Fitting a minibinder to the helices of FliJ

How does a small protein grip a helical surface on which oily and aromatic side chains lie among charges and amides? Burying the nonpolar groups is favorable, but each polar group covered along the way gives up water and may need a new partner. That was the problem posed by the flagellar protein FliJ from Marinagarivorans.

The target sequence was: MSDKTKRMSLILELAEKDVESAANTFADAKARLASERHKLDDILNYLNDYAAANEAGNLRLSSEQLMRQRAFVGQLSQAQSQQRLLIAQNERDVEHKKSLWQKAHLKQRAMQDLVKRMSDEAQAQADKKEEKLLDEWAQQQFVRSESHAKLH

The starting minibinder, 63 residues long, was: MTREERRKLLKAREAFARKNPDHPDLQEAVALMREAFEAGDVQAFEKYALIARGRKTMIELKQ

Nothing was measured: the complexes were modelled, and each effect on binding was estimated from the computed interface.

The binder lay against FliJ mainly through its third helix. Binder Lys47 and Ile51 met a target loop around Leu61, binder Leu50 rested on target Tyr46 and Tyr50, and binder Arg55 and Met58 shared target Phe72. Farther along, binder Thr57 and the binder's own Leu61 covered target Ile43. From the second helix, binder Asp25 and Glu28 formed salt bridges with target Arg68. Every mutation was made in the binder, and each mutant was compared with the parent sequence, meaning the best design up to that point.

The first mutant combined L50R, I51M and L61I, and the result was a large predicted loss. All three original side chains had made nonpolar contacts, and the mutant could not be placed reliably on FliJ. A charge may have been unwelcome beside the target's tyrosines, but the mutations were not tested separately.

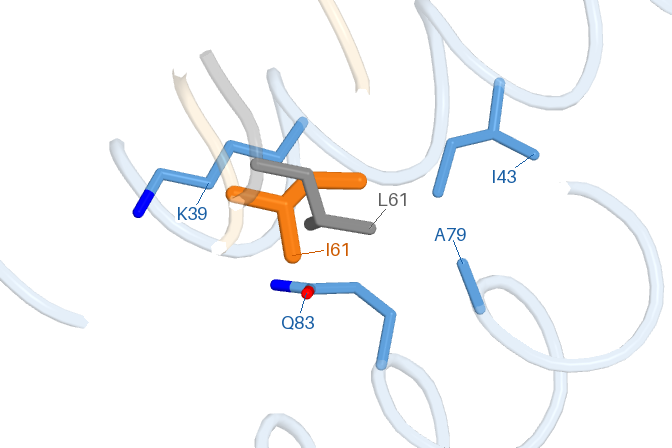
Binder mutation L61I, with the old side chain in gray, the new one in orange, and target Lys39, Ile43, Ala79 and Gln83 in blue. Only one of the repeated predictions is pictured each time, with dashes for its possible hydrogen bonds; some don't hold up in repeat predictions, and the text doesn't count them.

R55Q, E60Q and Q63L together also brought a large predicted loss. Binder Arg55 had hydrogen-bonded to target Gln69 while lying against Phe72, and binder Gln63 had only grazed target Lys39. Neutralizing binder Glu60 might have eased repulsion from target Asp42, but with no dependable model of the complex, any such benefit was hidden.

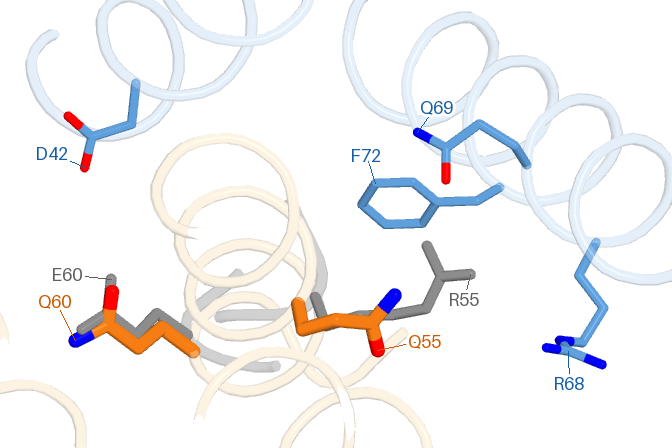
R55Q and E60Q near target Asp42, Arg68, Gln69 and Phe72.

A mutant carrying D25W, R53H and M58V suffered a heavy predicted loss. It replaced the binder's salt-bridge partners for target Arg68 and Asp49, along with the methionine that had spanned target Phe72, Gln75 and Leu76. Its position on FliJ was uncertain, and either lost charge pairing or lost packing could have been responsible.

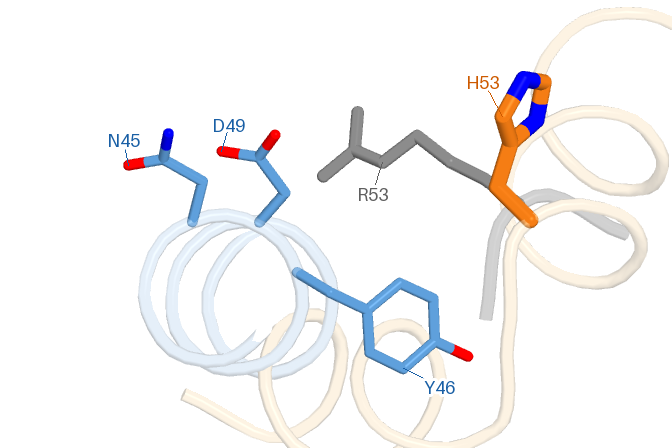
R53H, superimposed on the parent's pose, with target Asn45, Tyr46 and Asp49.

With E28N, E60Q and L61F, the predicted loss was again large, and no convincing arrangement emerged. Asparagine lacked the charge that had paired binder Glu28 with target Arg68, and phenylalanine may have been too bulky for the spot among target Lys39, Ile43 and Gln83.

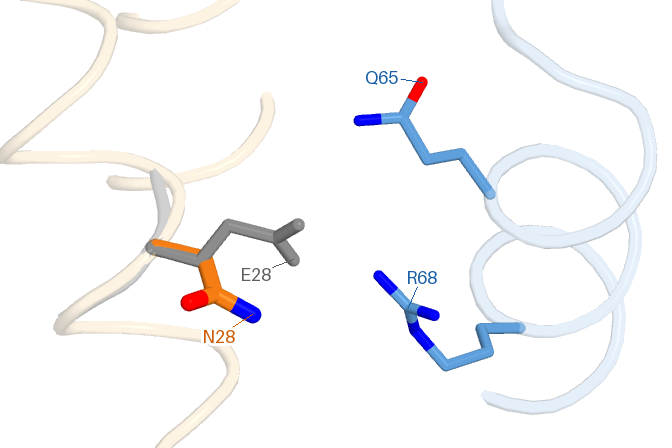
E28N, overlaid on the parent's pose, beside target Gln65 and Arg68.

L61V, made alone, produced a large predicted loss. The binder's leucine had reached target Lys39, Ile43 and Gln83, whereas the valine mutant had no well-defined binding mode. Valine is shorter and branches closer to the backbone, so this parent sequence seemed to depend on leucine's reach or shape at the end of the helix.

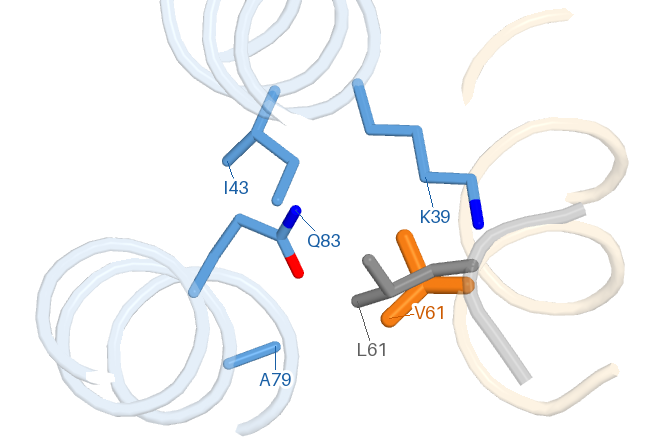
L61V, placed on the parent's pose, with target Lys39, Ile43, Ala79 and Gln83.

K47Q, also made alone, gave a predicted gain. Binder Lys47 had lain against target Leu59 and Leu61 and hydrogen-bonded to the backbone of target Arg60. Glutamine kept that bond and nestled against target Arg60 and Leu61. Elsewhere, binder Gln43 gained hydrogen bonds to target Arg60 and the Asn58 backbone, and binder Met58 reached target Ala79. A neutral amide plausibly suited this loop because it could donate a hydrogen bond without bringing a positive charge near the arginine. This mutant became the parent sequence.

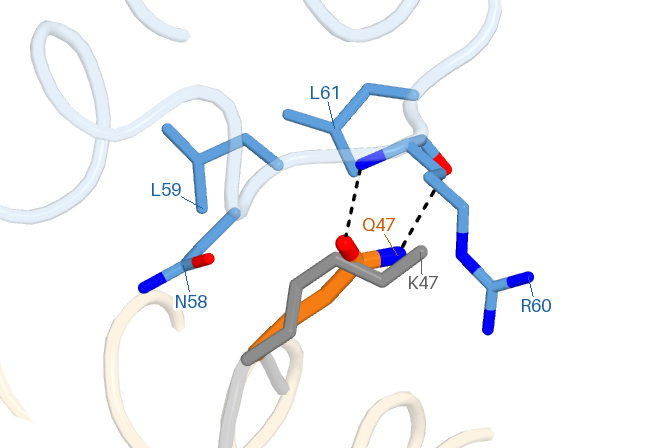
K47Q beside target Asn58, Leu59, Arg60 and Leu61.

Adding Y48W, T57V and L61V led to a further predicted gain. Binder Tyr48 had scarcely reached target Leu61 and Gln65, while the larger tryptophan packed against both. Binder Val57 kept threonine's contacts with target Asp42 and Ile43, offering a methyl in place of a hydroxyl. Binder Val61 held target Lys39 and Ile43 but gave up Gln83, and binder Gln43 lost its hydrogen bond to target Arg60.

The same L61V that had been so costly alone was thus accommodated here. Perhaps better contacts elsewhere made the helix end less critical, although no single mutation could be credited. All three were carried forward with K47Q as the new parent sequence.

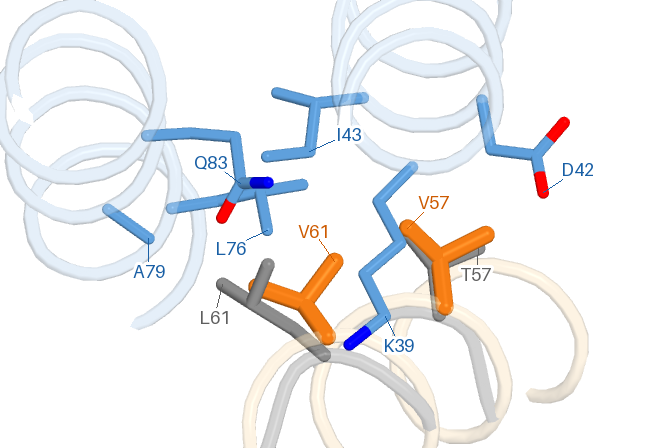
L61V and T57V among target Lys39, Asp42, Ile43, Leu76, Ala79 and Gln83.

The combination of L50I, R53K and R55N came out as a predicted loss. Binder Ile50 still met target Tyr46 and Tyr50, and binder Lys53 retained the salt bridge to target Asp49. Binder Asn55 stayed on target Phe72 but no longer bonded to Gln69, and binder Met58 slipped off target Ala79. Subtly poorer packing, from the branched isoleucine or the short polar asparagine, was one possible cause. The parent sequence was kept.

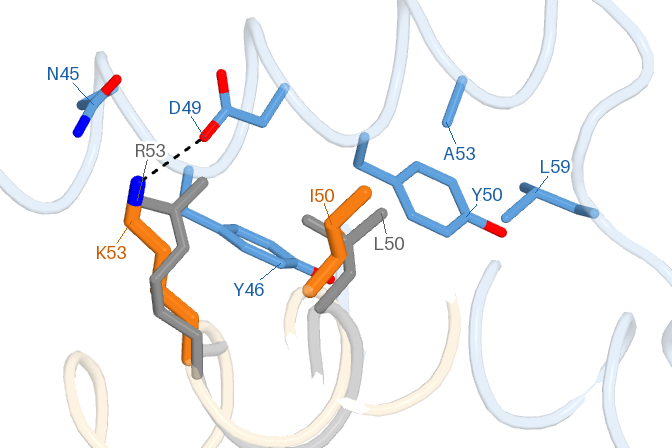
L50I and R53K with target Tyr46, Asp49, Tyr50 and their neighbors.

E28D left predicted binding essentially unchanged. Binder Glu28 had formed a salt bridge with target Arg68, and aspartate, one methylene shorter, made no lasting contact with FliJ. That ion pair apparently contributed little, as often happens when water can solvate both charges.

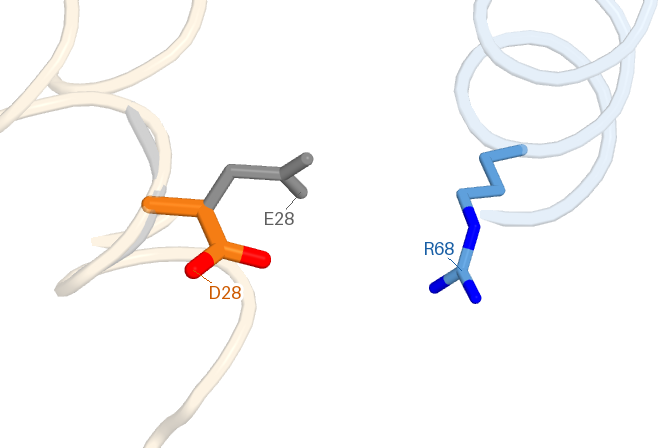
E28D and target Arg68.

A predicted loss followed from E28P, V57I and M58L. Binder Pro28 gave up the salt bridge, binder Ile57 added a contact with target Tyr46, and binder Leu58 kept target Phe72 and Leu76 while losing Gln75 and Ala79. Since the salt bridge had seemed dispensable, likelier explanations were proline's disruption of the second helix or the altered packing along the third.

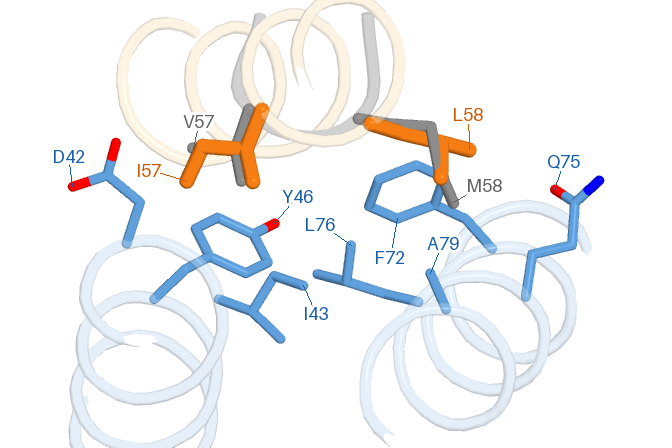
M58L and V57I with target Asp42, Ile43, Tyr46, Phe72, Gln75, Leu76 and Ala79.

E28W yielded neither a predicted gain nor a loss. The indole lay against target Gln65 and Arg68, exchanging the parent's charge pair for packing. A short acid and a large aromatic had now fared alike, suggesting that FliJ asked little of this side chain.

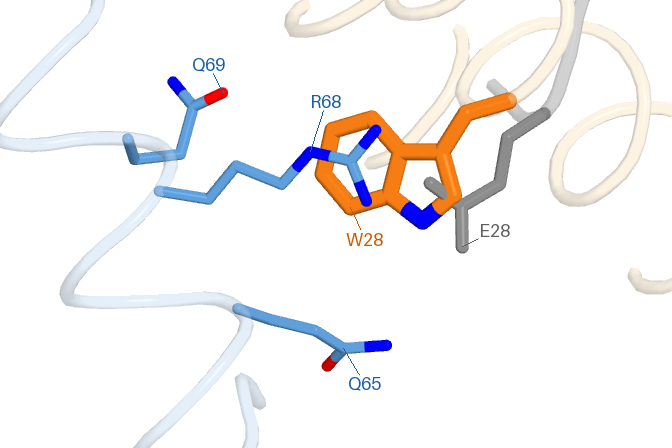
E28W near target Gln65, Arg68 and Gln69.

For R53N, the prediction was about level with the parent sequence. Binder Arg53 had leaned on target Tyr46 and paired with Asp49, whereas asparagine merely brushed the tyrosine. Binder Leu50 picked up a contact with target Asp49, so either that compensated or this salt bridge, too, was worth little.

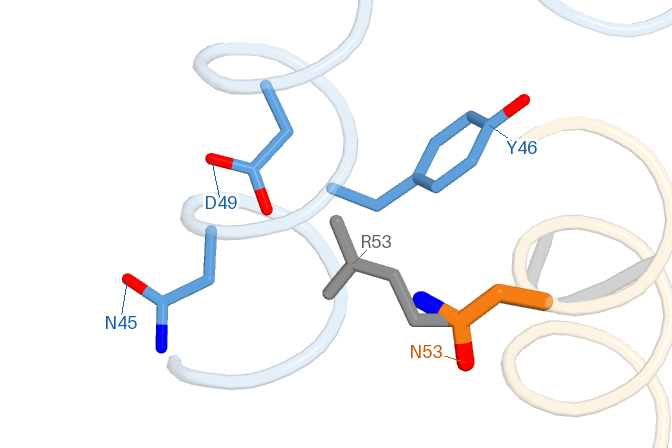
R53N beside target Asn45, Tyr46 and Asp49.

E28D, W48F and M58L together made no appreciable predicted difference. This time binder Asp28 did reach target Arg68. Binder Phe48 only skimmed target Leu61 and Gln65, binder Leu58 lost target Gln75 and Ala79, and binder Gln47 lost a contact that it made with target Leu59 in the parent. These thinner contacts did not explain the even result. It did suggest that M58L alone was unlikely to account for the loss seen alongside E28P and V57I.

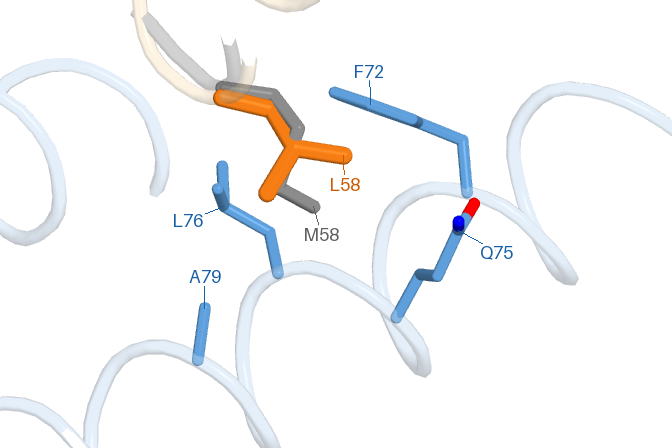
M58L with target Phe72, Gln75, Leu76 and Ala79.

The mutant with Q43R, R55Y and M58Q was predicted to bind about as well as its parent. Binder Arg43 hydrogen-bonded to the backbone of target Asn58 and packed against Arg60, at the price of bringing like charges together. Binder Tyr55 preserved the contacts with target Gln69 and Phe72, binder Gln58 retained only target Phe72, and binder Leu50 added target Asp49. Benefits and costs may have cancelled.

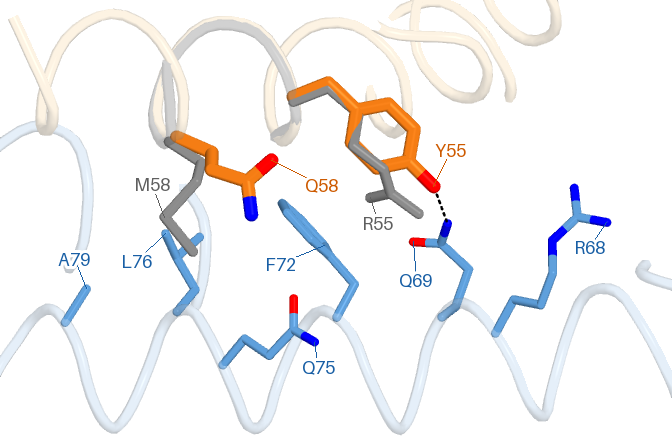
M58Q and R55Y among target Arg68, Gln69, Phe72, Gln75, Leu76 and Ala79.

E60D was neutral in the prediction. Binder Glu60 had sat close to the like charge of target Asp42, and the shorter aspartate left that neighbor and made only glancing contact with target Lys39. Easing the apparent repulsion bought nothing, which suggested that it had been mild.

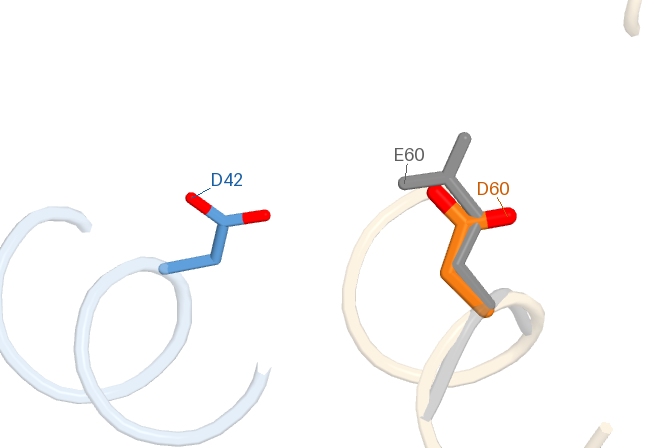
E60D and target Asp42.

After E28Y, Q43M and R55F, predicted binding held steady. Binder Tyr28 traded the salt bridge for a faint touch on target Gln65, and binder Met43, like the glutamine before it, hardly engaged the target loop. Binder Phe55 lost the hydrogen bond to target Gln69 but stayed on Phe72, while binder Leu50 again added target Asp49. This hinted that packing was the main job of position 55.

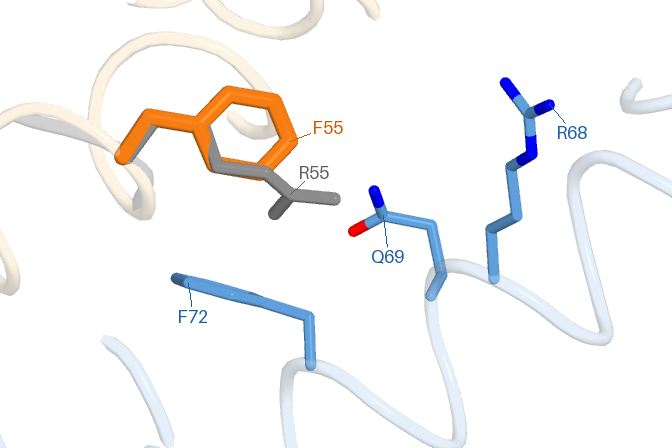
R55F near target Arg68, Gln69 and Phe72.

R55L by itself caused no real predicted change. Leucine could not bond to target Gln69, yet it covered Phe72, as the arginine had. Tyrosine and phenylalanine had also been accommodated here, whereas glutamine and asparagine had appeared only in mutants with predicted losses. That pattern fitted a need for nonpolar surface, although neither amide was tested alone.

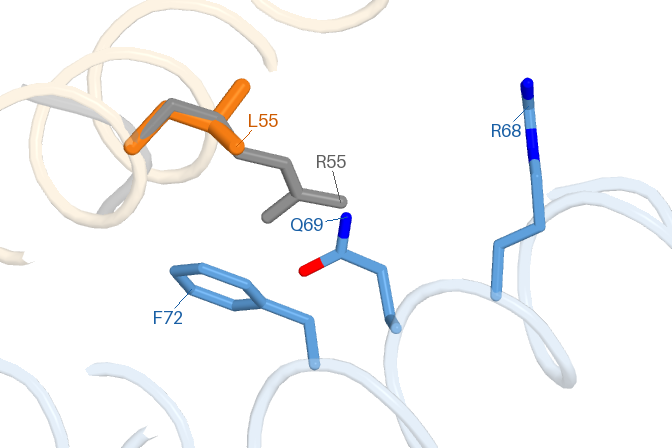
R55L beside target Arg68, Gln69 and Phe72.

D25N, Q47A and E60R resulted in a large predicted loss, with no trustworthy placement of the binder. In this parent, binder Asp25 had only a marginal contact with target Arg68, and binder Glu60 sat near a like charge. Binder Gln47, however, had lain along target Leu59, Arg60 and Leu61 and bonded to the loop's backbone. Trimming it to alanine was therefore the likeliest cause, though the other mutations could not be excluded.

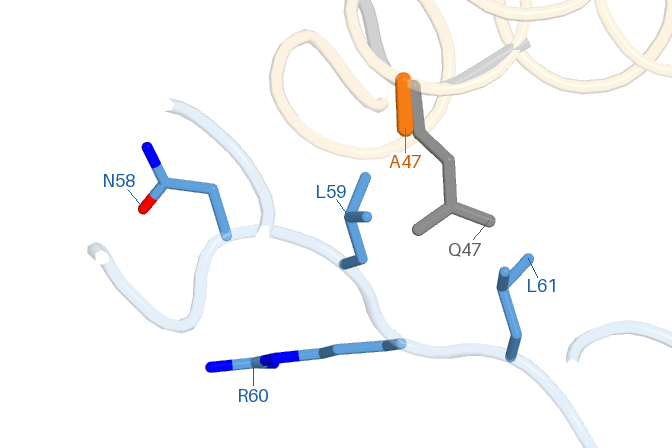
Q47A, superimposed on the parent's pose, with target Asn58, Leu59, Arg60 and Leu61.

The best design overall carried K47Q, Y48W, T57V and L61V. It showed a large predicted gain over the starting minibinder, and its interface was modelled with confidence.

Its sequence was: MTREERRKLLKAREAFARKNPDHPDLQEAVALMREAFEAGDVQAFEQWALIARGRKVMIEVKQ

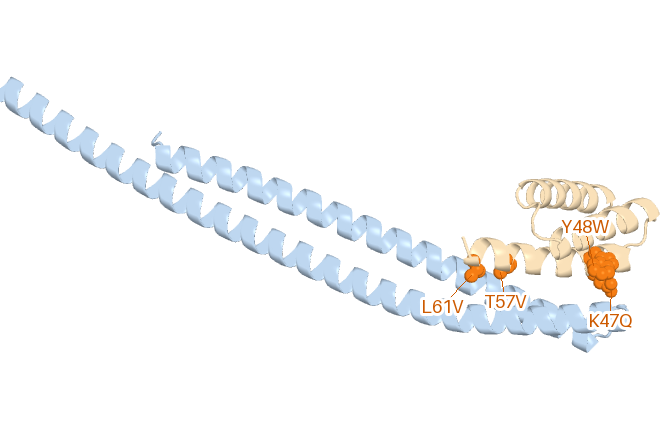
The whole final complex, with FliJ in pale blue, the binder in pale orange and the side chains that differ from the start as orange spheres.

Taken together, the predictions favored a largely nonpolar face on the binder's third helix, with a neutral hydrogen-bond donor at the target loop. The clearest evidence was for binder Gln47, bonded to the backbone of target Arg60. Beside it, binder Trp48 and Ile51 covered target Leu61, although phenylalanine at 48 was tolerated in one combination. Binder Leu50 met the target's tyrosines, side chains with ample hydrocarbon surface at 55 and, less strictly, 58 covered target Phe72, and compact aliphatic residues at 57 and 61 covered target Ile43. Valine at 61 was acceptable only in company with the other retained mutations.

The salt bridges from binder positions 28 and 53 could each be given up at little predicted cost. With the caution due to mutations made in groups, the predictions argued against alanine at 47, charge or branching near the backbone at 50, small amides at 55 and proline within the second helix. They favored securing the target loop and keeping the packing continuous along the helix.